The target is a CRAL-TRIO domain-containing protein from a viral metagenome.

Target sequence: METICIKCTMDPTSHSFKKISEKDGVCTYYTKPINSKLYTDTDGILSHYDNALKQIGDKKWIWIFDSDGFDLKHAMEVKTGSGIAKLLTEKYADNLLEIKIINPTWHIRTMLTAVWPFLSQTTCDKIRILKDRYYSVLEFV

Starting minibinder sequence: MRQLIEWDFEERGRSLLIEYFMSPAFLEFARDASADQLAYYIRVARHLLRLASPDERPKVLEIIRHFRREYRAAQRREAAQRGRRGQ

Folding the sequences together gives this model.
């Protein structure tokens, strides 16, 4: 039984990737970059994602990416974005049902453009950008 | 458009992407990008050029020239790597 992320165990605001619900065999995960104090910690973030996702095994999962507050400093971490995209393509996209990008800013669009060539076509087809209104994390629990 | 992300054609979205492609962080990242990744970025930049305002056009042309230089460098690296493995 592994600790998913030592840094987040010590300070939950270190990275932002956590399971927020599990219903009918589907795990929902939530990311909000503005809440991450260590968003520049590429290796730690990738390890956190890998440890969390390997523990769900064969279960399906949904990723809620909350872009509220996402700005240029987050977009400049291209290695973090591309590293996550590679990890999904290589290991975790088969059971991924959907990526919901909520509360988009213009900077999330530039990041998505930058990481696009690291995603498989099937993963790209699972991305939904929800821009009709503000969404709270509570709507996905 | 399945090969390219749908992009907002309004000036704000265009301006932000142009500035991002010219940023030091992205330029450093692009130096290590594969030829396939740079081909994608060149396609995006050419789409930007089609939509660019007169003030934006010189910047987008500079971005394209830069990405093409990096593309050729990536092709050379990858060809050299194939040659070493082929021996």
């Amino acid at each position: 039984m592994e600790t998913i992320c030592i840094k987040c165990t010590m300070d939950p605001t270190s990275h932002s990737f956590k399971k927020i619900s599990e219903k009918d065999g589907v795990c929902t995960y939530y990311t909000k970059p503005i809440n991450s104090k260590l968003y520049t910690d590429t290796d730690g973030i990738l390890s956190h994602y890998d440890n969390a996702l390997k523990q769900i095994g064969d279960k399906k999962w949904i990723w809620i990416f909350d872009s509220d507050g996402f700005d240029l400093k987050h977009a400049m971490e291209v290695k973090t974005g591309s590293g996550i995209a590679k990890l999904l393509t290589e290991k975790y996209a088969d059971n991924l049902l959907e990526i919901k990008i909520i509360n988009p800013t213009w900077h999330i669009r530039t990041m998505l453009t930058a990481v696009w060539p690291f995603l498989s076509q099937t993963t790209c087809d699972k991305i939904r950008i929800l821009k009709d209104r503000y969404y709270s994390v509570l709507e996905f629990v | 458009m399945r090969q390219l992300i749908e992009w907002d054609f309004e000036e704000r979205g265009r301006s932000l992407l142009i500035e991002y492609f010219m940023s030091p962080a992205f330029l450093e990242f692009a130096r290590d990008a594969s030829a396939d990744q740079l081909a994608y970025y060149i396609r995006v930049a050419r789409h930007l050029l089609r939509l660019a305002s007169p003030d934006e056009r010189p910047k987008v042309l500079e971005i394209i020239r830069h990405f093409r230089r990096e593309y050729r460098a990536a092709q050379r690296r990858e060809a050299a790597q194939r040659g070493r493995r082929g021996q």

Every structure and every effect on binding described here is a computational prediction, not a measurement.

Design 1 makes two swaps in the starting binder, which serves as the parent: phenylalanine 21 to tryptophan in helix 1 and tyrosine 40 to phenylalanine in helix 3. Phe21 only grazes target Thr113, while Tyr40 rests against target Trp116 and Pro117. With these swaps, predicted binding weakens sharply. The binder can no longer be placed reliably on the target, so contacts cannot show whether the added bulk at 21 or the missing hydroxyl at 40 is responsible.

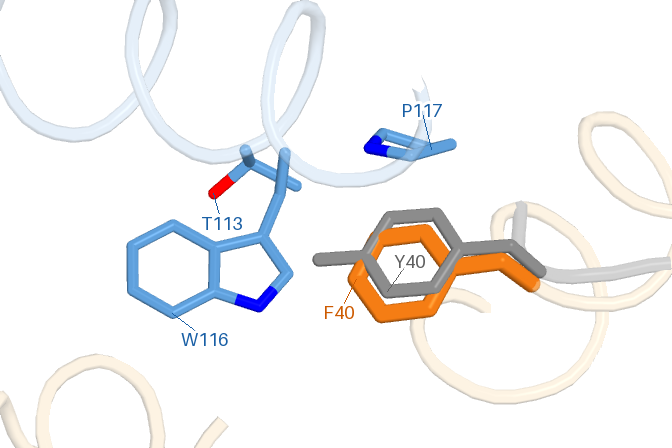
Tyrosine 40 to phenylalanine, with the old side chain in gray, the new one in orange, and target Thr113, Trp116 and Pro117 in blue. Throughout, dashed lines are the polar contacts of just the one model drawn; the text follows the consensus of the predictions, so the two can differ.

Design 2 swaps phenylalanine 29 to isoleucine in helix 2, where the ring lies against target Val78, Ser82 and Phe118. Relative to the parent, this is predicted to be a much poorer binder. No dependable bound arrangement emerges. Isoleucine is also hydrophobic, so this patch probably needs the reach and flat face of a ring.

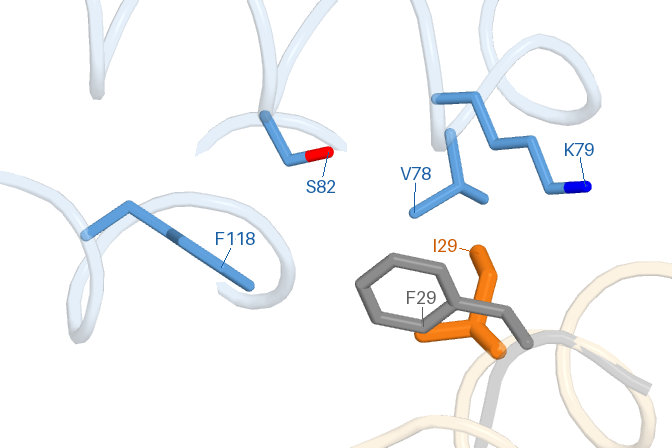
Phenylalanine 29 to isoleucine, overlaid on the parent's pose beside target Val78, Lys79, Ser82 and Phe118.

Design 3 swaps isoleucine 5 to valine in the binder's N-terminal loop. Ile5 touches target Leu112, Thr113 and Trp116. If this swap is applied, binding is expected to go down. Val5 keeps only the Trp116 contact, suggesting that a side chain one carbon smaller cannot span the patch.

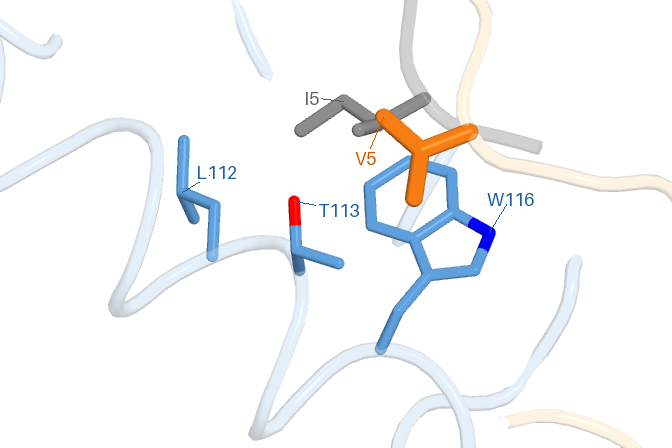
Isoleucine 5 to valine, with target Leu112, Thr113 and Trp116.

Design 4 swaps leucine 4 to serine, at a loop position that just brushes target Trp116. Following the swap, the modelled complex shows severely impaired binding. The binder's placement becomes uncertain, which the loss of so light a contact does not explain.

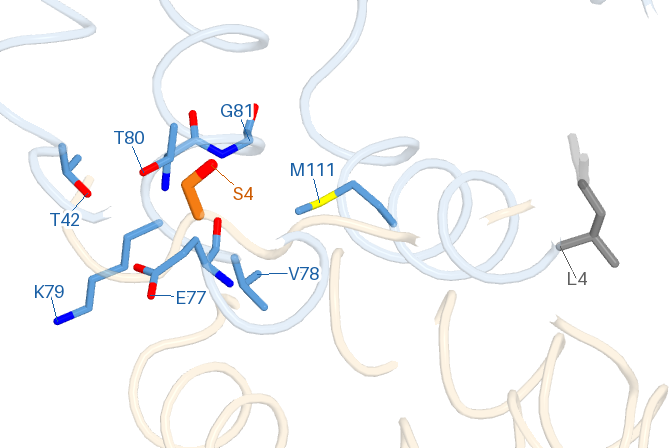
Leucine 4 to serine, overlaid on the parent's pose, with target residues including Glu77, Val78, Lys79 and Met111.

Design 5 swaps leucine 17 to alanine in helix 1, where Leu17 sits against target Thr110 and Thr113. With alanine here, predicted binding weakens. Ala17 makes only a glancing contact with Thr110, and binder Trp7 now leans on Thr113. A lone methyl group is probably too short to cover the two threonines.

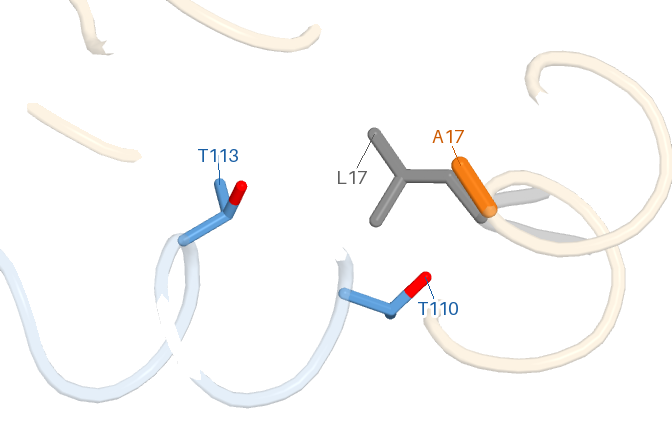
Leucine 17 to alanine, with target Thr110 and Thr113.

Design 6 swaps phenylalanine 9 to leucine in the loop and alanine 25 to arginine in helix 2. Phe9 has no consistent contact with the target, and Ala25 touches target Met76. Relative to the parent, the pair is predicted to make a better binder, and this design becomes the parent. Arg25 still lies against Met76, and adds a hydrogen bond to its backbone and a salt bridge with target Glu77. Binder Tyr20 also picks up Met76, while Leu9 grazes target Arg109. The arginine's polar contacts are a plausible source of the gain, but neither swap is tested alone.

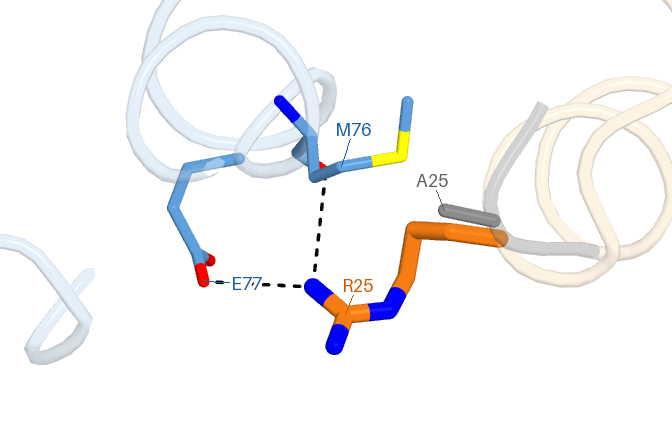
Alanine 25 to arginine, with target Met76 and Glu77.

Design 7 swaps phenylalanine 26 to tyrosine in helix 2. Phe26 lightly touches target Ala114. If this swap is made, binding is expected to drop steeply. Tyr26 skims target Val78 and Ala114, too small a change to account for the result. The added hydroxyl may sit in a nonpolar space without a hydrogen-bond partner.

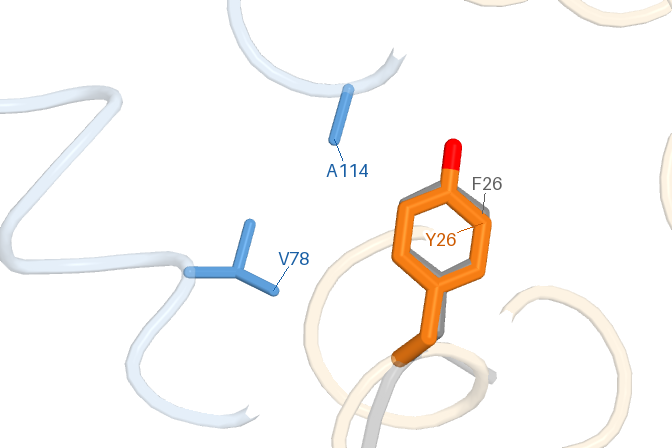
Phenylalanine 26 to tyrosine, with target Val78 and Ala114.

Design 8 swaps aspartate 8 to glutamate in the loop and tyrosine 20 to isoleucine in helix 1. The backbone of Asp8 hydrogen-bonds to target Arg109. Tyr20 hydrogen-bonds to the backbone of target Ala75 and nestles among Ala75, Met76, Thr110 and Ala114. Following these swaps, the complex shows greatly impaired predicted binding. Both hydrogen bonds disappear: Glu8 only brushes target Thr113, and Ile20 keeps just Ala75 and Thr110. New contacts elsewhere, including a salt bridge from binder Glu28 to target Lys79, do not compensate. Losing the tyrosine's ring and hydroxyl is a likely cost, though Glu8 may contribute.

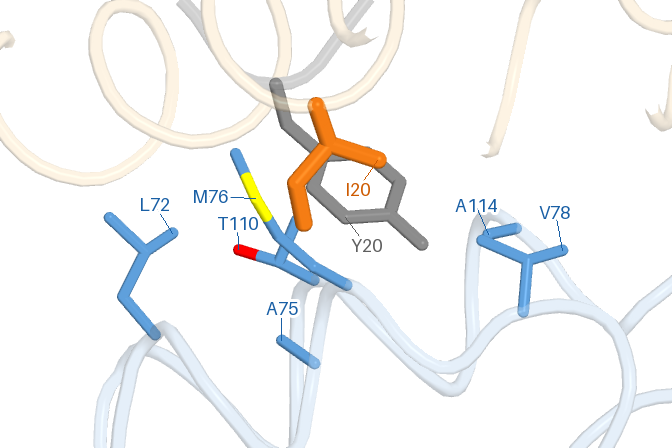
Tyrosine 20 to isoleucine, with target residues including Ala75, Met76, Thr110 and Ala114.

Design 9 swaps tryptophan 7 to glutamate in the loop and arginine 12 to glutamate in helix 1. Trp7 covers target Arg109, Leu112 and Ile129, and Arg12 lies along target Trp106. With both swaps, computed binding weakens. Glu7 finds no lasting partner, whereas Glu12 stays on Trp106 and hydrogen-bonds to it. Among other shifts, binder Glu10 leaves target Trp106 and binder Leu17 leaves target Thr110. Removing the broad indole surface may explain the decline, but the two swaps are not separated.

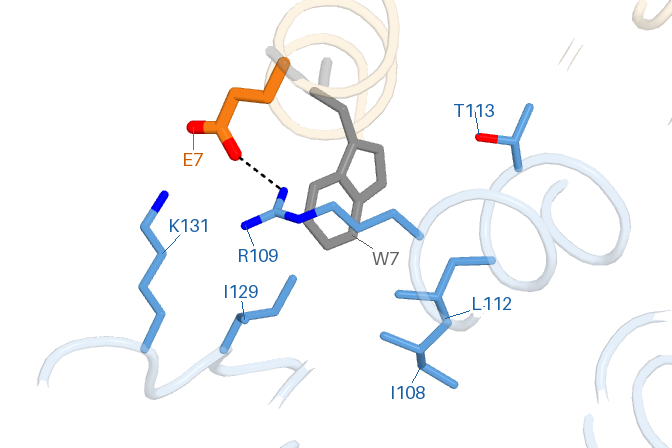
Tryptophan 7 to glutamate, with target residues including Arg109, Leu112, Thr113 and Ile129.

Design 10 swaps leucine 16 to phenylalanine in helix 1, where Leu16 contacts target Trp106. Relative to the parent, the result is a far poorer binder in the prediction. Phe16 reaches more of the target, touching Leu72, Trp106, His107 and Thr110, but binder Glu10 loses Trp106 and binder Leu17 loses Thr110. The larger ring seems to make its contacts at the expense of its neighbours' fit.

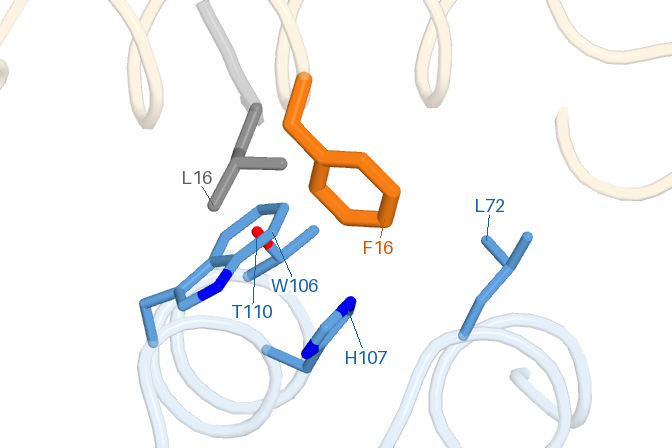
Leucine 16 to phenylalanine, with target Leu72, Trp106, His107 and Thr110.

Design 11 swaps glutamine 37 to isoleucine in helix 3. Gln37 rests on target Pro117 and Phe118. If this swap is applied, binding is predicted to go up, so Ile37 joins Leu9 and Arg25 in the parent. The isoleucine touches the same two target residues. Both present nonpolar rings, which probably suit a hydrocarbon side chain better than a polar amide.

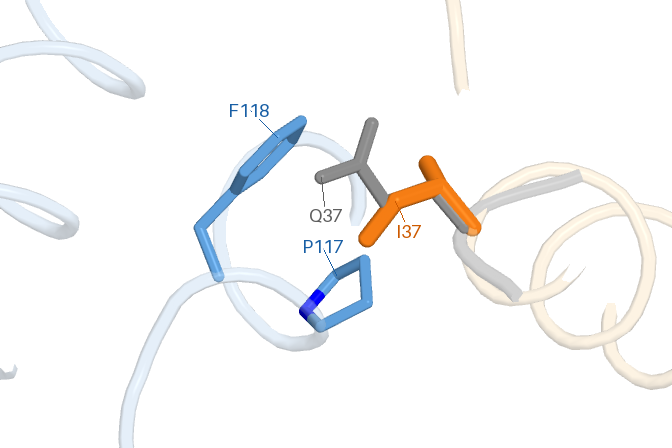
Glutamine 37 to isoleucine, with target Pro117 and Phe118.

Design 12 swaps glutamine 3 to proline in the loop, where the backbone of Gln3 hydrogen-bonds to target Trp116. Following the swap, the modelled complex shows essentially unchanged binding, and the parent stays. Pro3 keeps the bond. Because the contact runs through the main chain, the side chain likely matters little.

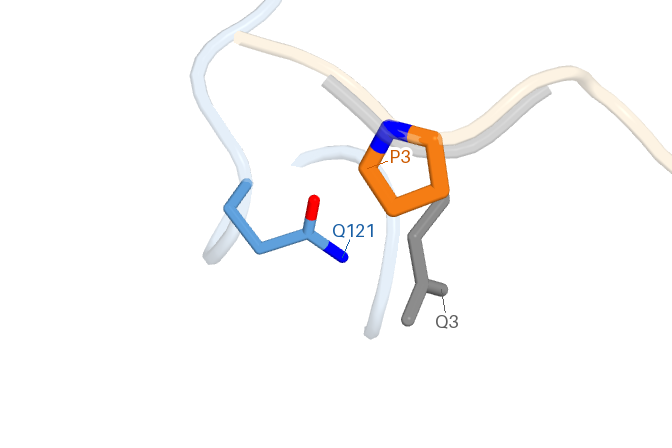
Glutamine 3 to proline, with target Gln121.

Design 13 swaps arginine 12 to glutamate and alanine 33 to leucine. Arg12 touches target Trp106, while Ala33, in the loop between helices 2 and 3, has no regular target contact. With this pair, predicted binding holds about steady, and neither swap is kept. Glu12 remains against Trp106, and Leu33 reaches target Phe118. Unless the two effects cancel, position 12 tolerates either charge, which would point to Trp7 as the main loss in design 9.

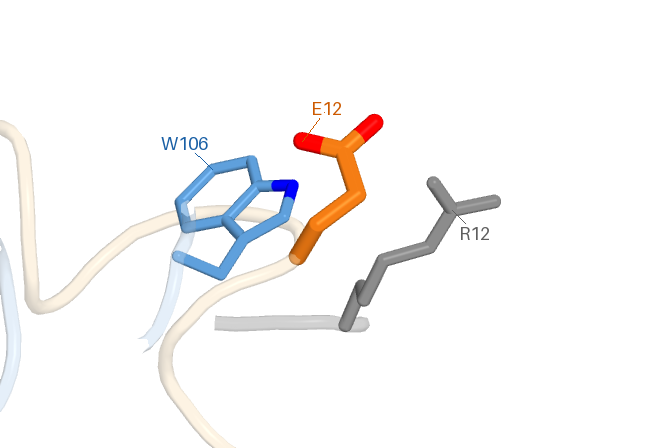
Arginine 12 to glutamate, with target Trp106.

Design 14 swaps isoleucine 5 to leucine, at the loop position facing target Leu112, Thr113 and Trp116. Relative to the parent, this is predicted to be a roughly equivalent binder, and Ile5 stays. Leu5 holds all three contacts. Binder Tyr40 gains a hydrogen bond to the backbone of target Thr113, while binder Arg2 no longer lies against target Trp116. Taken with the valine result, this suggests that size matters more than branching here.

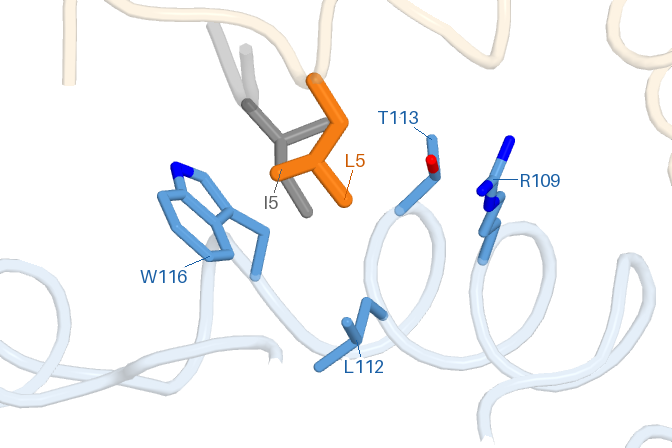
Isoleucine 5 to leucine, with target Arg109, Leu112, Thr113 and Trp116.

Design 15 swaps phenylalanine 29 to proline. In this parent, Phe29 contacts target Val78, Lys79, Ser82 and Phe118. If proline goes in, binding is expected to fall sharply. Pro29 retains only Val78, and binder Arg2 and Ile5 lose some packing too. Proline may distort helix 2, but the large loss with isoleucine as well suggests the missing ring as the shared cause.

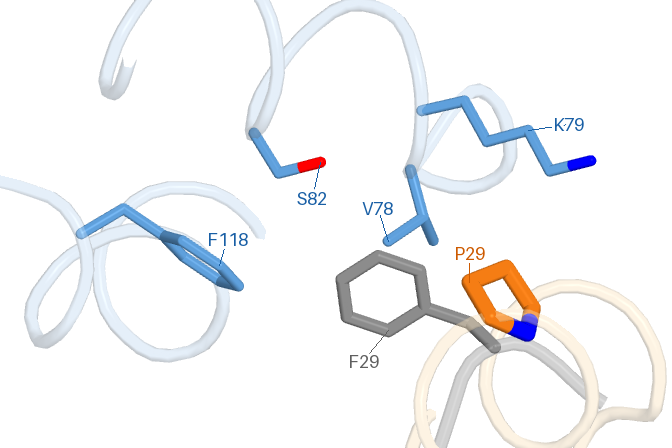
Phenylalanine 29 to proline, with target Val78, Lys79, Ser82 and Phe118.

Design 16 swaps leucine 16 to valine and leucine 17 to phenylalanine in helix 1. Leu16 meets target Trp106, and Leu17 meets target Thr110 and Thr113. Following these swaps, the complex shows impaired predicted binding. Val16 touches target His107 instead of Trp106, and Phe17 adds target Arg109 to the threonines. Binder Glu19 and Tyr20 reach target Leu72, while binder Tyr41 loses target Pro117. Redistributing bulk along the helix may shift how the binder sits, with either swap potentially responsible.

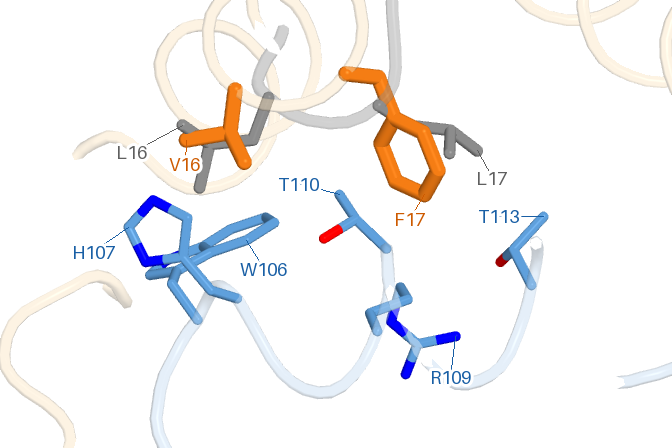
Leucine 16 to valine and leucine 17 to phenylalanine, with target Trp106, His107, Arg109, Thr110 and Thr113.

Design 17 swaps leucine 16 to isoleucine and tyrosine 41 to valine. Leu16 touches target Trp106. Tyr41, in helix 3, sits on target Ala114 and Pro117 and hydrogen-bonds to the Ala114 backbone. With both swaps, computed binding weakens greatly. There is no trustworthy pose to inspect. Valine cannot supply the tyrosine's reach or hydroxyl, and a beta-branched residue may fit poorly at 16, so either could be the cause.

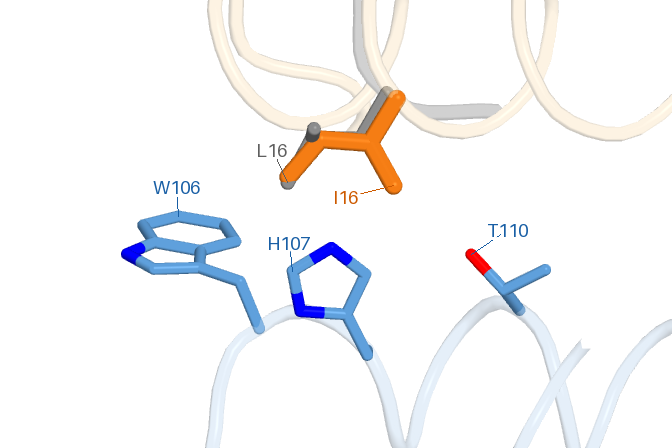
Leucine 16 to isoleucine, with target Trp106, His107 and Thr110.

Design 18 swaps arginine 2 to isoleucine and aspartate 8 to glutamate, both in the N-terminal loop. Arg2 hydrogen-bonds to the target backbone at Trp116, Pro117 and Leu119, and lies against Trp116, Pro117 and Ser120. Asp8 grazes target Trp106 and Arg109. If both swaps are applied, binding is predicted to go down. Neither new residue holds a contact, and binder Gln3, Ile5 and Phe29 also lose interactions. Arg2 may pin the loop with hydrogen bonds that isoleucine's side chain cannot make, although an effect of Glu8 cannot be excluded.

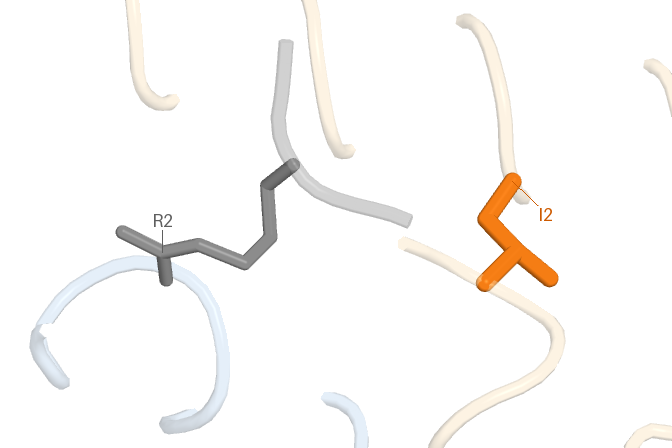
Arginine 2 to isoleucine, with the parent overlaid on the new pose and no target residue near enough to draw.

The best binder overall is design 11, which is predicted to bind far better than the start. It carries phenylalanine 9 to leucine, alanine 25 to arginine and glutamine 37 to isoleucine.

Final sequence: MRQLIEWDLEERGRSLLIEYFMSPRFLEFARDASADILAYYIRVARHLLRLASPDERPKVLEIIRHFRREYRAAQRREAAQRGRRGQ

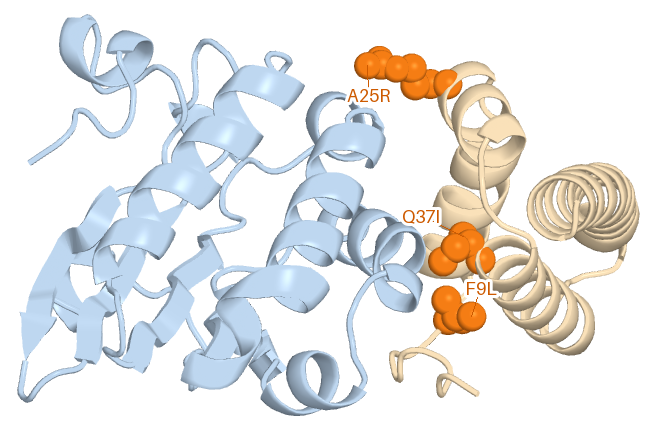
The final complex, with the target in pale blue, the binder in pale orange and the side chains that differ from the start as orange spheres.

The predictions favor a binder that covers target residues 75 to 82 and 106 to 118 with closely fitted, mostly nonpolar side chains. On the binder, single swaps support phenylalanine at 29 and 26, isoleucine over glutamine at 37, isoleucine or leucine at 5, and leucine at 4, 16 and 17. Paired swaps suggest, less firmly, keeping Trp7 and the residues that hydrogen-bond to the target backbone (Arg2, Tyr20 and Tyr41), and placing arginine at 25 opposite target Glu77, together with leucine at 9. Binder positions 3, 12 and 33 appear more tolerant.

The predictions disfavor removing the ring at binder position 29, shrinking 5 or 17, putting phenylalanine at 16, and introducing a hydroxyl-bearing residue at 4 or 26, even though those two positions hardly contact the target.